Fitting an Antibody to a Bacterial Cupin Domain

A surface that mixes exposed isoleucines with charged side chains poses a chemical problem: a binder must cover the nonpolar patches without burying charges that have no partner. Such a site spans strands and loops of the (S)-ureidoglycine aminohydrolase cupin domain-containing protein from Paracoccus seriniphilus.

Target sequence: MSLLKKIDLSEAGDPVPSKCAPEKLIAGDPDFLTWAFDDTGDGHIRTGIWEATPGENHSIKGEMFEFCHLLDGVIEVTEEGHDPRIFRKGDSFIMKPGYRGIWKTIETVRKIYVIVG

Starting antibody Fv: VH: EVQLQESGPSLVKPSQTLSLTCSVTGDSITSNLWSWIRKFPGNKLEYMGYIFPAGSAVYHPSLKSRISITRDTSKNQHYLQLSSVTTEDTATYYCANYNLIYWGEGTLVTVSA VL: DIVLTQSPATLSVTPGDSVSLSCRASQSVASLLHWYQQKSHESPRLLIKYVSQSLSGIPSRFSGSGSGTDFTLSINSVETEDFGMYFCQQDVKFPYTFGGGTKLEIK

Here is the predicted structure of the unmutated complex.
């Protein structure tokens, strides 16, 4: 009944593999892995680790807020109407509700995420 | 099968605006991102910029002050405008998709007095 | 900006020769290095994506290798239709850039 959870892959179960939805794929054939560590408020706040191999896909947040902290890898992220930005290991960023852009995984990326919404 | 074709004037005077049209067939332009590339005399290629389906664009920093890439979804076309041209803008201009798999035939634009 | 330097600028060869074309990047492009062929009066054509992945329909005599900053396009037993320009291109970091090209011509 602990309310404190450590985010630790060495103690995590198997990840759930997935592929980029065909309508979101821009380039490559990336593989996605998700370790879902926590779900609070019946899906309201979701916390986990996500991994993607090189590839390029649309990233659309709709009503969701997402915090990302990169554990490893290199990405180029381009919000519609804005210049591209590079993020790498140790960087943190957010994508607010209404965000639309391109997520390009240059080197296999792994991130801690928190999604609200 | 996706096909692209450039059209526009082949001769433009210095200080004028270069305007080109890319006509896309075989796919909707809202299903992809589209780009413009130019090849200078001497075989130097430059990725000029690209446009999102919703109509916003990303431009090469050196061109940002004088380039515009736009689209018309009803005509399934996207457009290049490059203002204040000089003879250094003489090049073959190609339209393409964002990741450069589909290319138009290219059109030579000469900037000359 | 990432500068791609191709060498040699020109390769003069006889059909049947095997050749290697070099592309060197000013900083790491990871595996996001692609090769294009452009024949006289044609548009560029993607040959190899992601260093070594041939597109469907590309003859097996074309192959790519390398990593990081140093890349090679190899043509095993050049054929007459292979003469033309070859460009490397990176899409790691915008603005995306091309090498200066290597011209493959008949000796």
């Amino acid at each position: 009944m602990s309310l404190l959870k450590k985010i630790d892959l060495s103690e995590a179960g198997d990840p759930v593999p997935s592929k980029c939805a065909p309508e979101k794929l821009i380039a490559g054939d990336p593989d996605f892995l998700t370790w879902a560590f926590d779900d609070t408020g019946d899906g309201h706040i979701r916390t986990g680790i996500w991994e993607a191999t090189p590839g390029e896909n649309h990233s659309i947040k709709g009503e969701m807020f997402e915090f990302c902290h990169l554990l490893d890898g290199v990405i180029e992220v381009t919000e519609e109407g804005h210049d591209p930005r590079i993020f790498r290991k140790g960087d943190s960023f957010i994508m607010k509700p209404g965000y639309r852009g391109i997520w390009k995984t240059i080197e296999t990326v792994r991130k801690i995420y928190v999604i609200v919404g | 099968e996706v096909q692209l074709q450039e059209s526009g004037p082949s001769l433009v005077k210095p200080s004028q605006t270069l305007s080109l049209t890319c006509s896309v067939t075989g796919d909707s332009i809202t299903s992809n991102l589209w780009s413009w590339i130019r090849k200078f005399p001497g075989n130097k290629l430059e990725y000029m910029g690209y446009i999102f389906p919703a109509g916003s664009a990303v431009y090469h920093p050196s061109l940002k002050s004088r380039i515009s890439i736009t689209r018309d979804t009803s005509k399934n076309q996207h457009y290049l405008q490059l203002s204040s041209v000089t003879t250094e803008d003489t090049a073959t201009y190609y339209c393409a998709n964002y990741n450069l798999i589909y290319w138009g035939e290219g059109t030579l634009v000469t900037v000359s007095a | 900006d990432i500068v791609l330097t191709q060498s040699p600028a020109t390769l003069s060869v006889t059909p049947g020769d095997s050749v290697s074309l070099s592309c060197r990047a000013s900083q790491s492009v990871a595996s996001l290095l692609h090769w294009y062929q452009q024949k006289s009066h044609e548009s560029p054509r993607l040959l190899i994506k992601y260093v070594s992945q041939s597109l469907s329909g590309i003859p097996s005599r074309f192959s790519g290798s390398g990593s990081g900053t140093d890349f090679t396009l190899s043509i095993n037993s050049v054929e007459t239709e292979d003469f033309g320009m070859y460009f490397c291109q990176q899409d790691v970091k915008f603005p995306y850039t091309f090498g200066g090209g290597t011209k493959l011509e008949i000796k």

All structures and outcomes here are computed, and none has been checked by experiment. Antibody residues carry H: (heavy) or L: (light), target residues have no prefix, and numbering is sequential along each chain. Each variant is built on and compared with the current lead, initially the starting Fv.

1. Applied to this binder, H:p.Phe52Glu + L:p.Tyr96Arg is predicted to be highly detrimental. In the lead, H:Phe52 rests against Thr78, Glu80 and Ile102, while L:Tyr96 hydrogen-bonds to Glu76 and Lys104. The variant cannot be placed reliably, but each new charge may meet a like one, at Glu80 and Lys104 respectively.

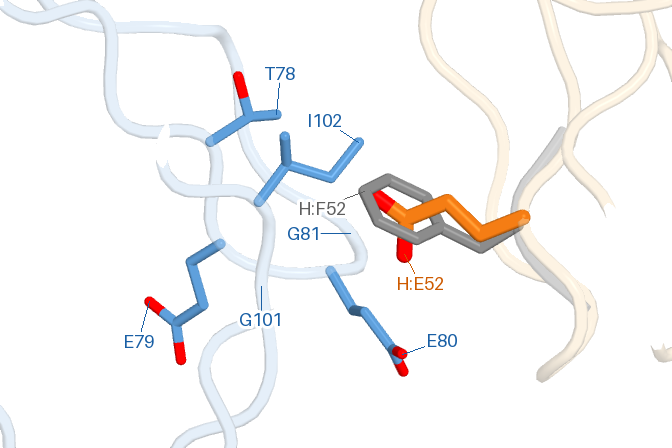
H:p.Phe52Glu is overlaid on the lead's pose near Thr78, Glu80 and Ile102, with the old side chain gray, the new orange and the target blue. Only one of the repeated predictions is pictured each time, with dashes for its possible hydrogen bonds; a bond that most other predictions lack is treated as absent in the text.

2. Once H:p.Leu33Gln + L:p.Leu32His is made, the modelled interaction is severely undermined, leaving no dependable pose. H:Leu33 normally covers Ile102, and L:Leu32 lies against Lys104 and Ile106. Polar replacements probably suit these largely aliphatic surfaces poorly.

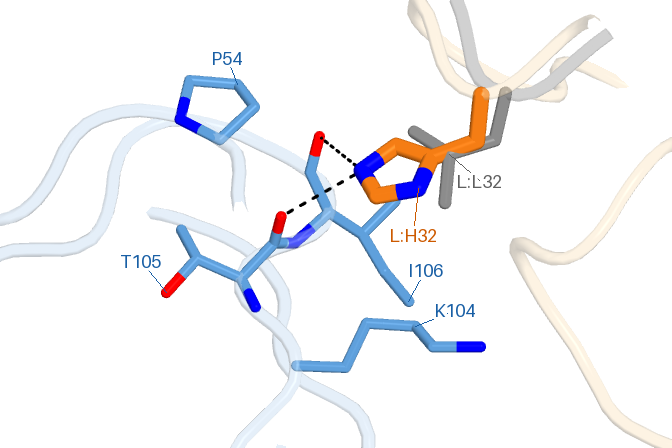
L:p.Leu32His is shown beside Lys104 and Ile106.

3. For H:p.Leu33Met + H:p.Asn99Trp, predicted affinity declines sharply. The original residues contact Ile102 and hydrogen-bond to the Ile26 backbone, respectively. The new contacts are unresolved, but methionine is more flexible than leucine, and tryptophan may crowd the target loop.

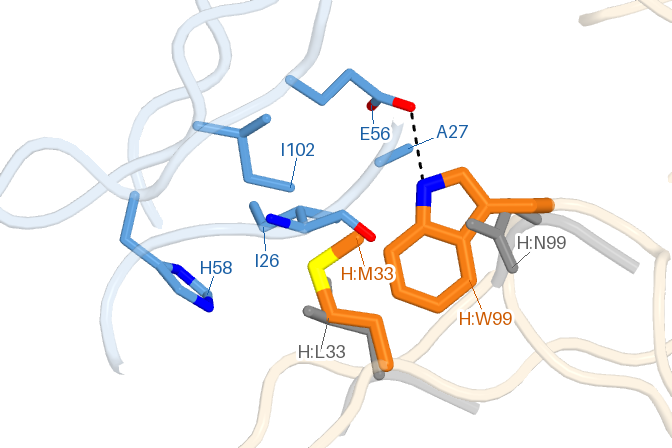
H:p.Leu33Met + H:p.Asn99Trp appears with Ile26, Glu56 and Ile102.

4. In this binder, H:p.Phe52Asn + H:p.Ala54Lys greatly reduces predicted binding. H:Ala54 only grazes Glu80, and lysine could in principle pair with that acid, yet no credible complex emerges. Losing the aromatic packing of H:Phe52 may outweigh any attraction.

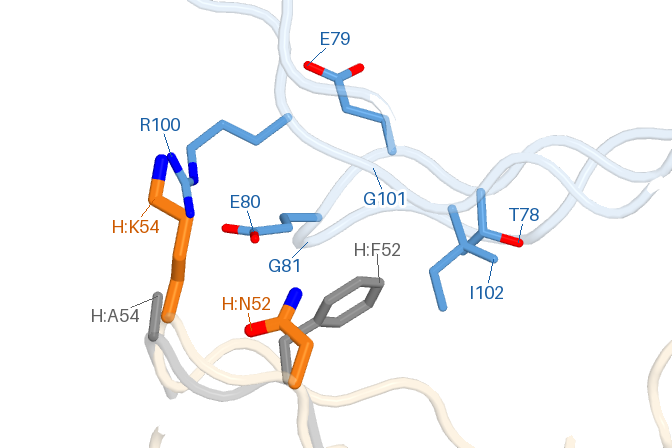
H:p.Phe52Asn + H:p.Ala54Lys is overlaid on the lead's pose near Glu80, Arg100 and Ile102.

5. H:p.Phe52Tyr + L:p.Tyr96Phe is expected to weaken the complex drastically. One ring gains a hydroxyl, while the other loses the hydroxyl that can bridge Glu76 and Lys104. That loss is a plausible cause, although paired substitutions and an uncertain pose leave the question open.

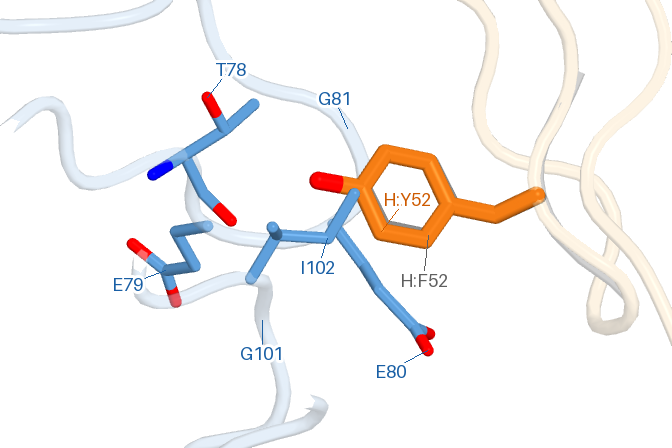
H:p.Phe52Tyr is overlaid on the lead's pose near Thr78, Glu80 and Ile102.

6. With H:p.Val58Ala + H:p.Asn99Asp, predicted recognition is far poorer, and no clear binding mode remains. Alanine shortens the side chain that meets Pro84. Aspartate lacks asparagine's amide donor, which may cost the hydrogen bond to the Ile26 backbone.

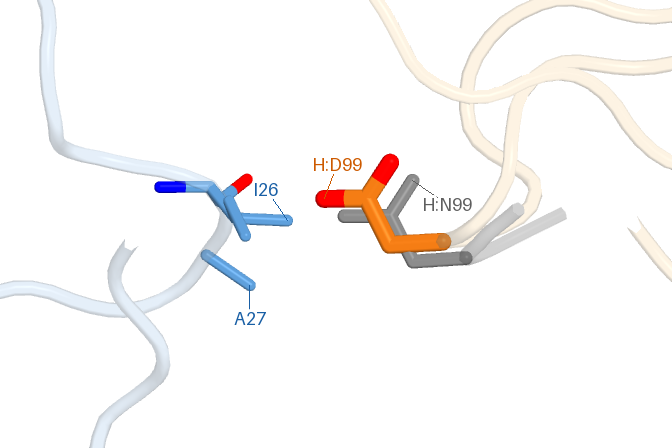
H:p.Asn99Asp is shown beside Ile26 and Ala27.

7. H:p.Ser56Lys + L:p.Tyr96Ile is predicted to be very damaging to binding. In the lead, H:Ser56 hydrogen-bonds to the Gly81 backbone. The variant's geometry is uncertain, but lysine may be too long for that role, and an isoleucine side chain cannot reproduce the polar bonds of L:Tyr96.

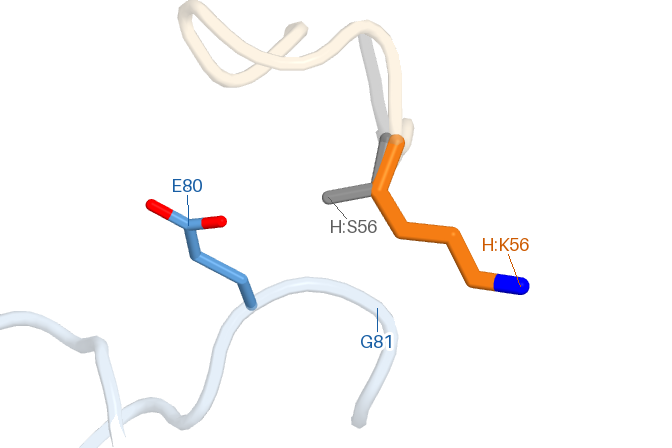
H:p.Ser56Lys is overlaid on the lead's pose near Glu80 and Gly81.

8. Once H:p.Ser56Tyr + L:p.Tyr96Arg is made, the computed interaction is badly weakened, with no trustworthy pose. Tyrosine may crowd the Gly81 loop. Arginine could attract Glu76 but repel Lys104, whereas the neutral L:Tyr96 serves both.

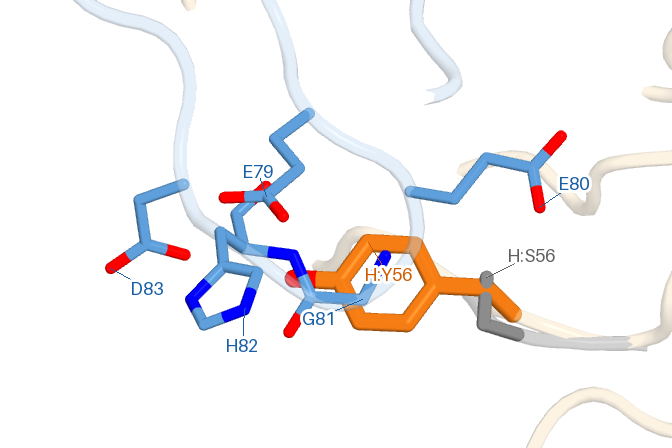
H:p.Ser56Tyr is overlaid on the lead's pose near Glu80, Gly81 and His82.

9. For L:p.Ala30Thr + L:p.Tyr96Asp, predicted affinity falls steeply. L:Ala30 only brushes Ile106 and Glu107, so it has little contact to lose. Without a reliable structure, the likelier explanation is that aspartate removes the tyrosine bridge and brings negative charge toward Glu76.

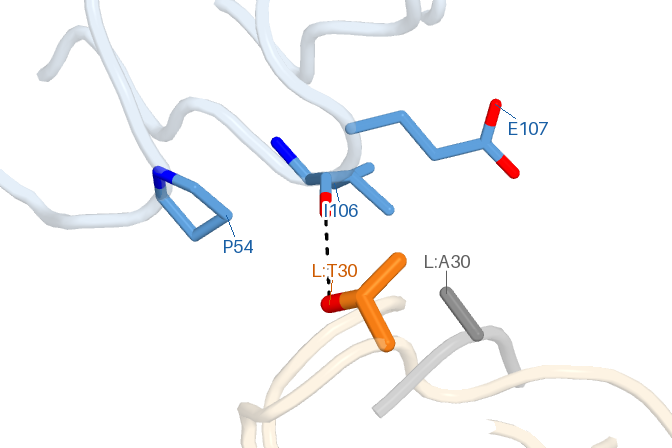
L:p.Ala30Thr is shown beside Ile106 and Glu107.

10. H:p.Val58Arg + L:p.Val92Lys strongly reduces modelled binding, and the antibody finds no convincing position. The two valines sit against Pro84 and Ile106, respectively. Long cationic side chains probably fit these nonpolar contacts badly, and the new lysine may also repel Lys104.

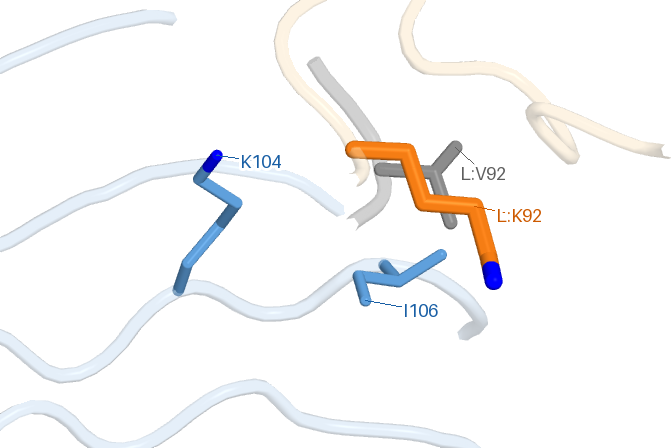
L:p.Val92Lys appears with Lys104 and Ile106.

11. H:p.Asn99Gln + L:p.Phe94Trp is expected to strengthen the complex, and this variant becomes the current lead. Glutamine, one methylene longer, keeps the hydrogen bond to the Ile26 backbone and adds packing against that residue. L:Trp94 retains both the Pro84 contact and the bond from its own backbone to Glu76. H:Leu33 loses contact with Ile102. The added packing may explain the gain, but neither substitution is tested alone.

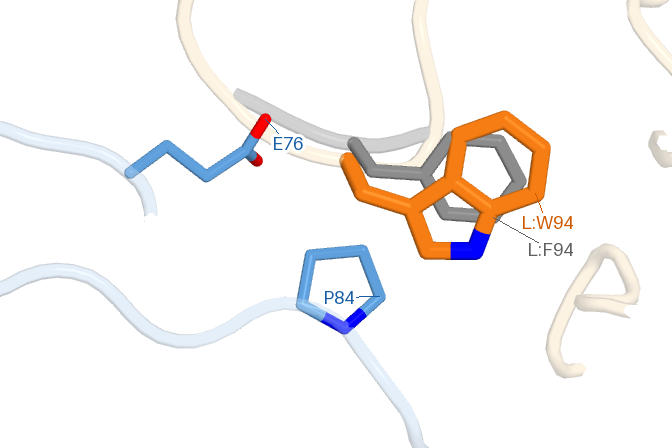
L:p.Phe94Trp is shown beside Glu76 and Pro84.

12. With H:p.Ala54Arg + H:p.Val58Tyr, predicted recognition is much poorer and the pose is undetermined. Again, a cation near Glu80 brings no evident benefit. Tyrosine may be too large for the space that valine fills beside Pro84.

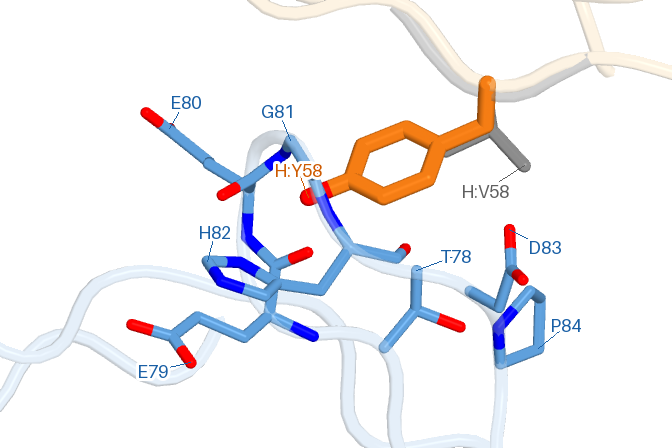
H:p.Val58Tyr is overlaid on the lead's pose near Thr78, Asp83 and Pro84.

13. Applied to the current lead, H:p.Val58His + L:p.Trp94Tyr is predicted to be strongly detrimental. Both original residues lean on Pro84. No reliable arrangement is found, but changing their shape and polarity together may spoil the fit around the proline ring.

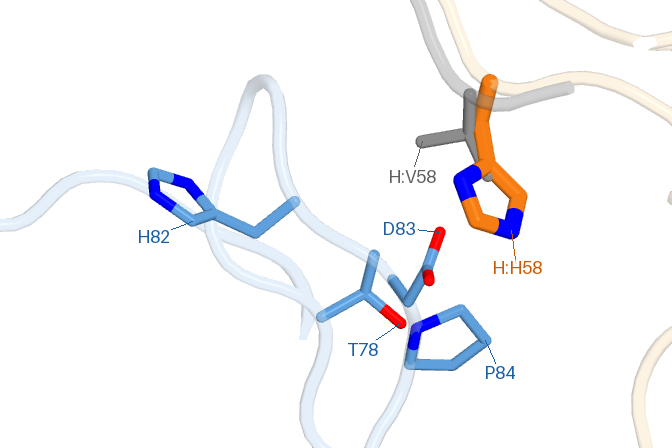
H:p.Val58His appears with Thr78, His82, Asp83 and Pro84.

14. Once H:p.Ser56Gly + L:p.Ala30Trp is made, the modelled interaction is strengthened, and both substitutions are carried forward. Serine's bond to Gly81 gives way to bonds from the H:Gly55 and H:Gly56 backbones to Glu80, perhaps because glycine lets the loop adjust. L:Trp30 covers Val74, Ile106 and Glu107 and hydrogen-bonds to Glu107. H:Leu33 also regains Ile102, and H:Phe52 reaches Gly101. Either substitution could contribute.

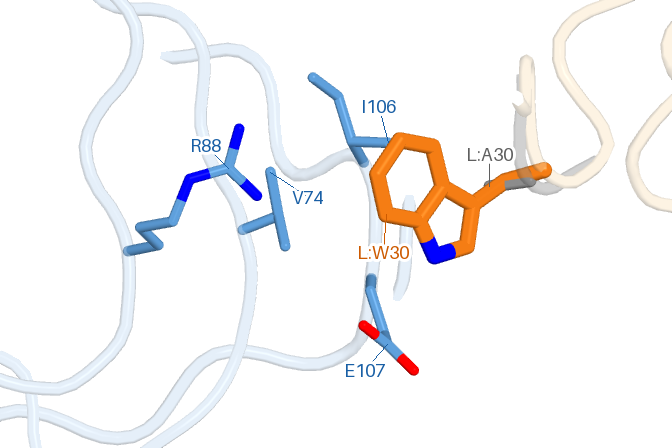
L:p.Ala30Trp is shown beside Val74, Ile106 and Glu107.

15. For H:p.Gly56Lys + L:p.Trp30Gly, predicted affinity drops greatly, so the lead stands. H:Lys56 lies against Glu80, but both backbone bonds to that acid disappear, and L:Gly30 makes no stable contact. H:Leu33 loses Ile102, while L:Lys93 gains a contact with Ile86. A nearby positive charge seems a poor replacement for well-directed backbone donors, though the lost tryptophan may also matter.

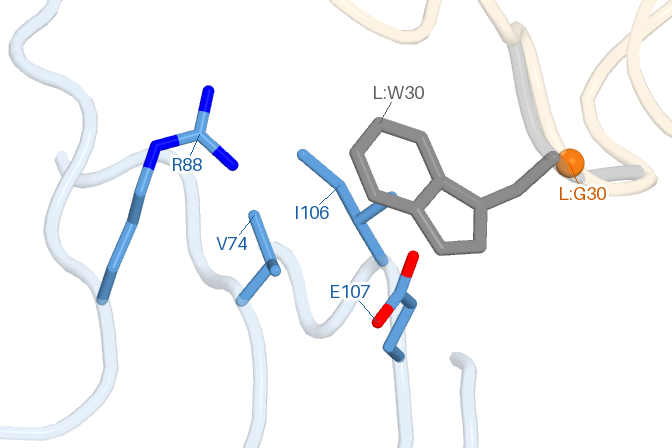
L:p.Trp30Gly appears with Val74, Ile106 and Glu107.

16. In this binder, L:p.Trp30Ala + L:p.Val92Ala boosts predicted binding and gives a new lead. L:Ala30 keeps only the Ile106 contact. L:Ala92 gives up valine's packing on Ile106 and merely skims Glu76, Ile86 and Ile106, while L:Lys93 settles against Ile86. These mostly diminished contacts do not explain the gain, although smaller side chains might let the light chain seat more comfortably.

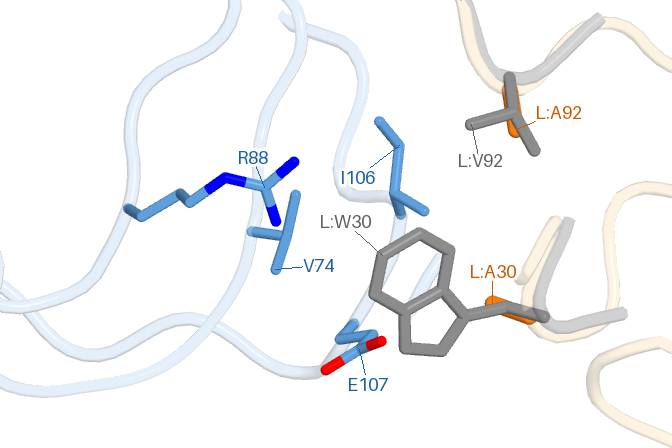
L:p.Trp30Ala + L:p.Val92Ala is shown with Val74, Arg88, Ile106 and Glu107.

The best design overall carries H:p.Ser56Gly + H:p.Asn99Gln + L:p.Val92Ala + L:p.Phe94Trp, with L:Ala30 restored, and is predicted to bind far better than the starting Fv.

Final sequence: VH: EVQLQESGPSLVKPSQTLSLTCSVTGDSITSNLWSWIRKFPGNKLEYMGYIFPAGGAVYHPSLKSRISITRDTSKNQHYLQLSSVTTEDTATYYCANYQLIYWGEGTLVTVSA VL: DIVLTQSPATLSVTPGDSVSLSCRASQSVASLLHWYQQKSHESPRLLIKYVSQSLSGIPSRFSGSGSGTDFTLSINSVETEDFGMYFCQQDAKWPYTFGGGTKLEIK

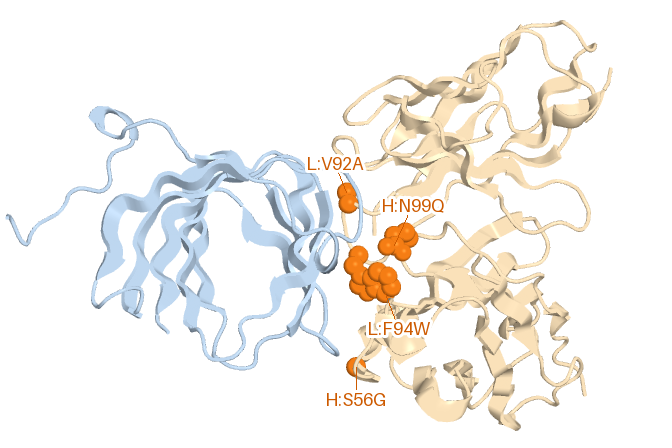
The final complex has the target in pale blue, the antibody in pale orange and the side chains that differ from the start as orange spheres.

For this target, the predictions favor neutral hydrogen-bonding groups against much of the charged surface: L:Tyr96 between Glu76 and Lys104, H:Tyr98 at Glu56, and the H:Gly55 and H:Gly56 backbones at Glu80. Salt bridges from H:Lys64 to Asp83 and from L:Asp91 to Lys104 complete this network, although neither they nor H:Tyr98 are tested by substitution.

The favored packing puts H:Leu33 and H:Phe52 over Ile102, and compact H:Val58 with aromatic L:Trp94 around Pro84. An amide side chain, H:Gln99, serves Ile26. Alanine suffices at L:30 and L:92, where more contact does not necessarily mean better predicted binding.

Because all substitutions come in pairs, these individual preferences remain inferences. Taken together, the predictions argue against replacing L:Tyr96 or H:Phe52, resizing H:Val58, making the nonpolar contacts polar, or adding cations at H:54 or H:56 simply because Glu80 is near.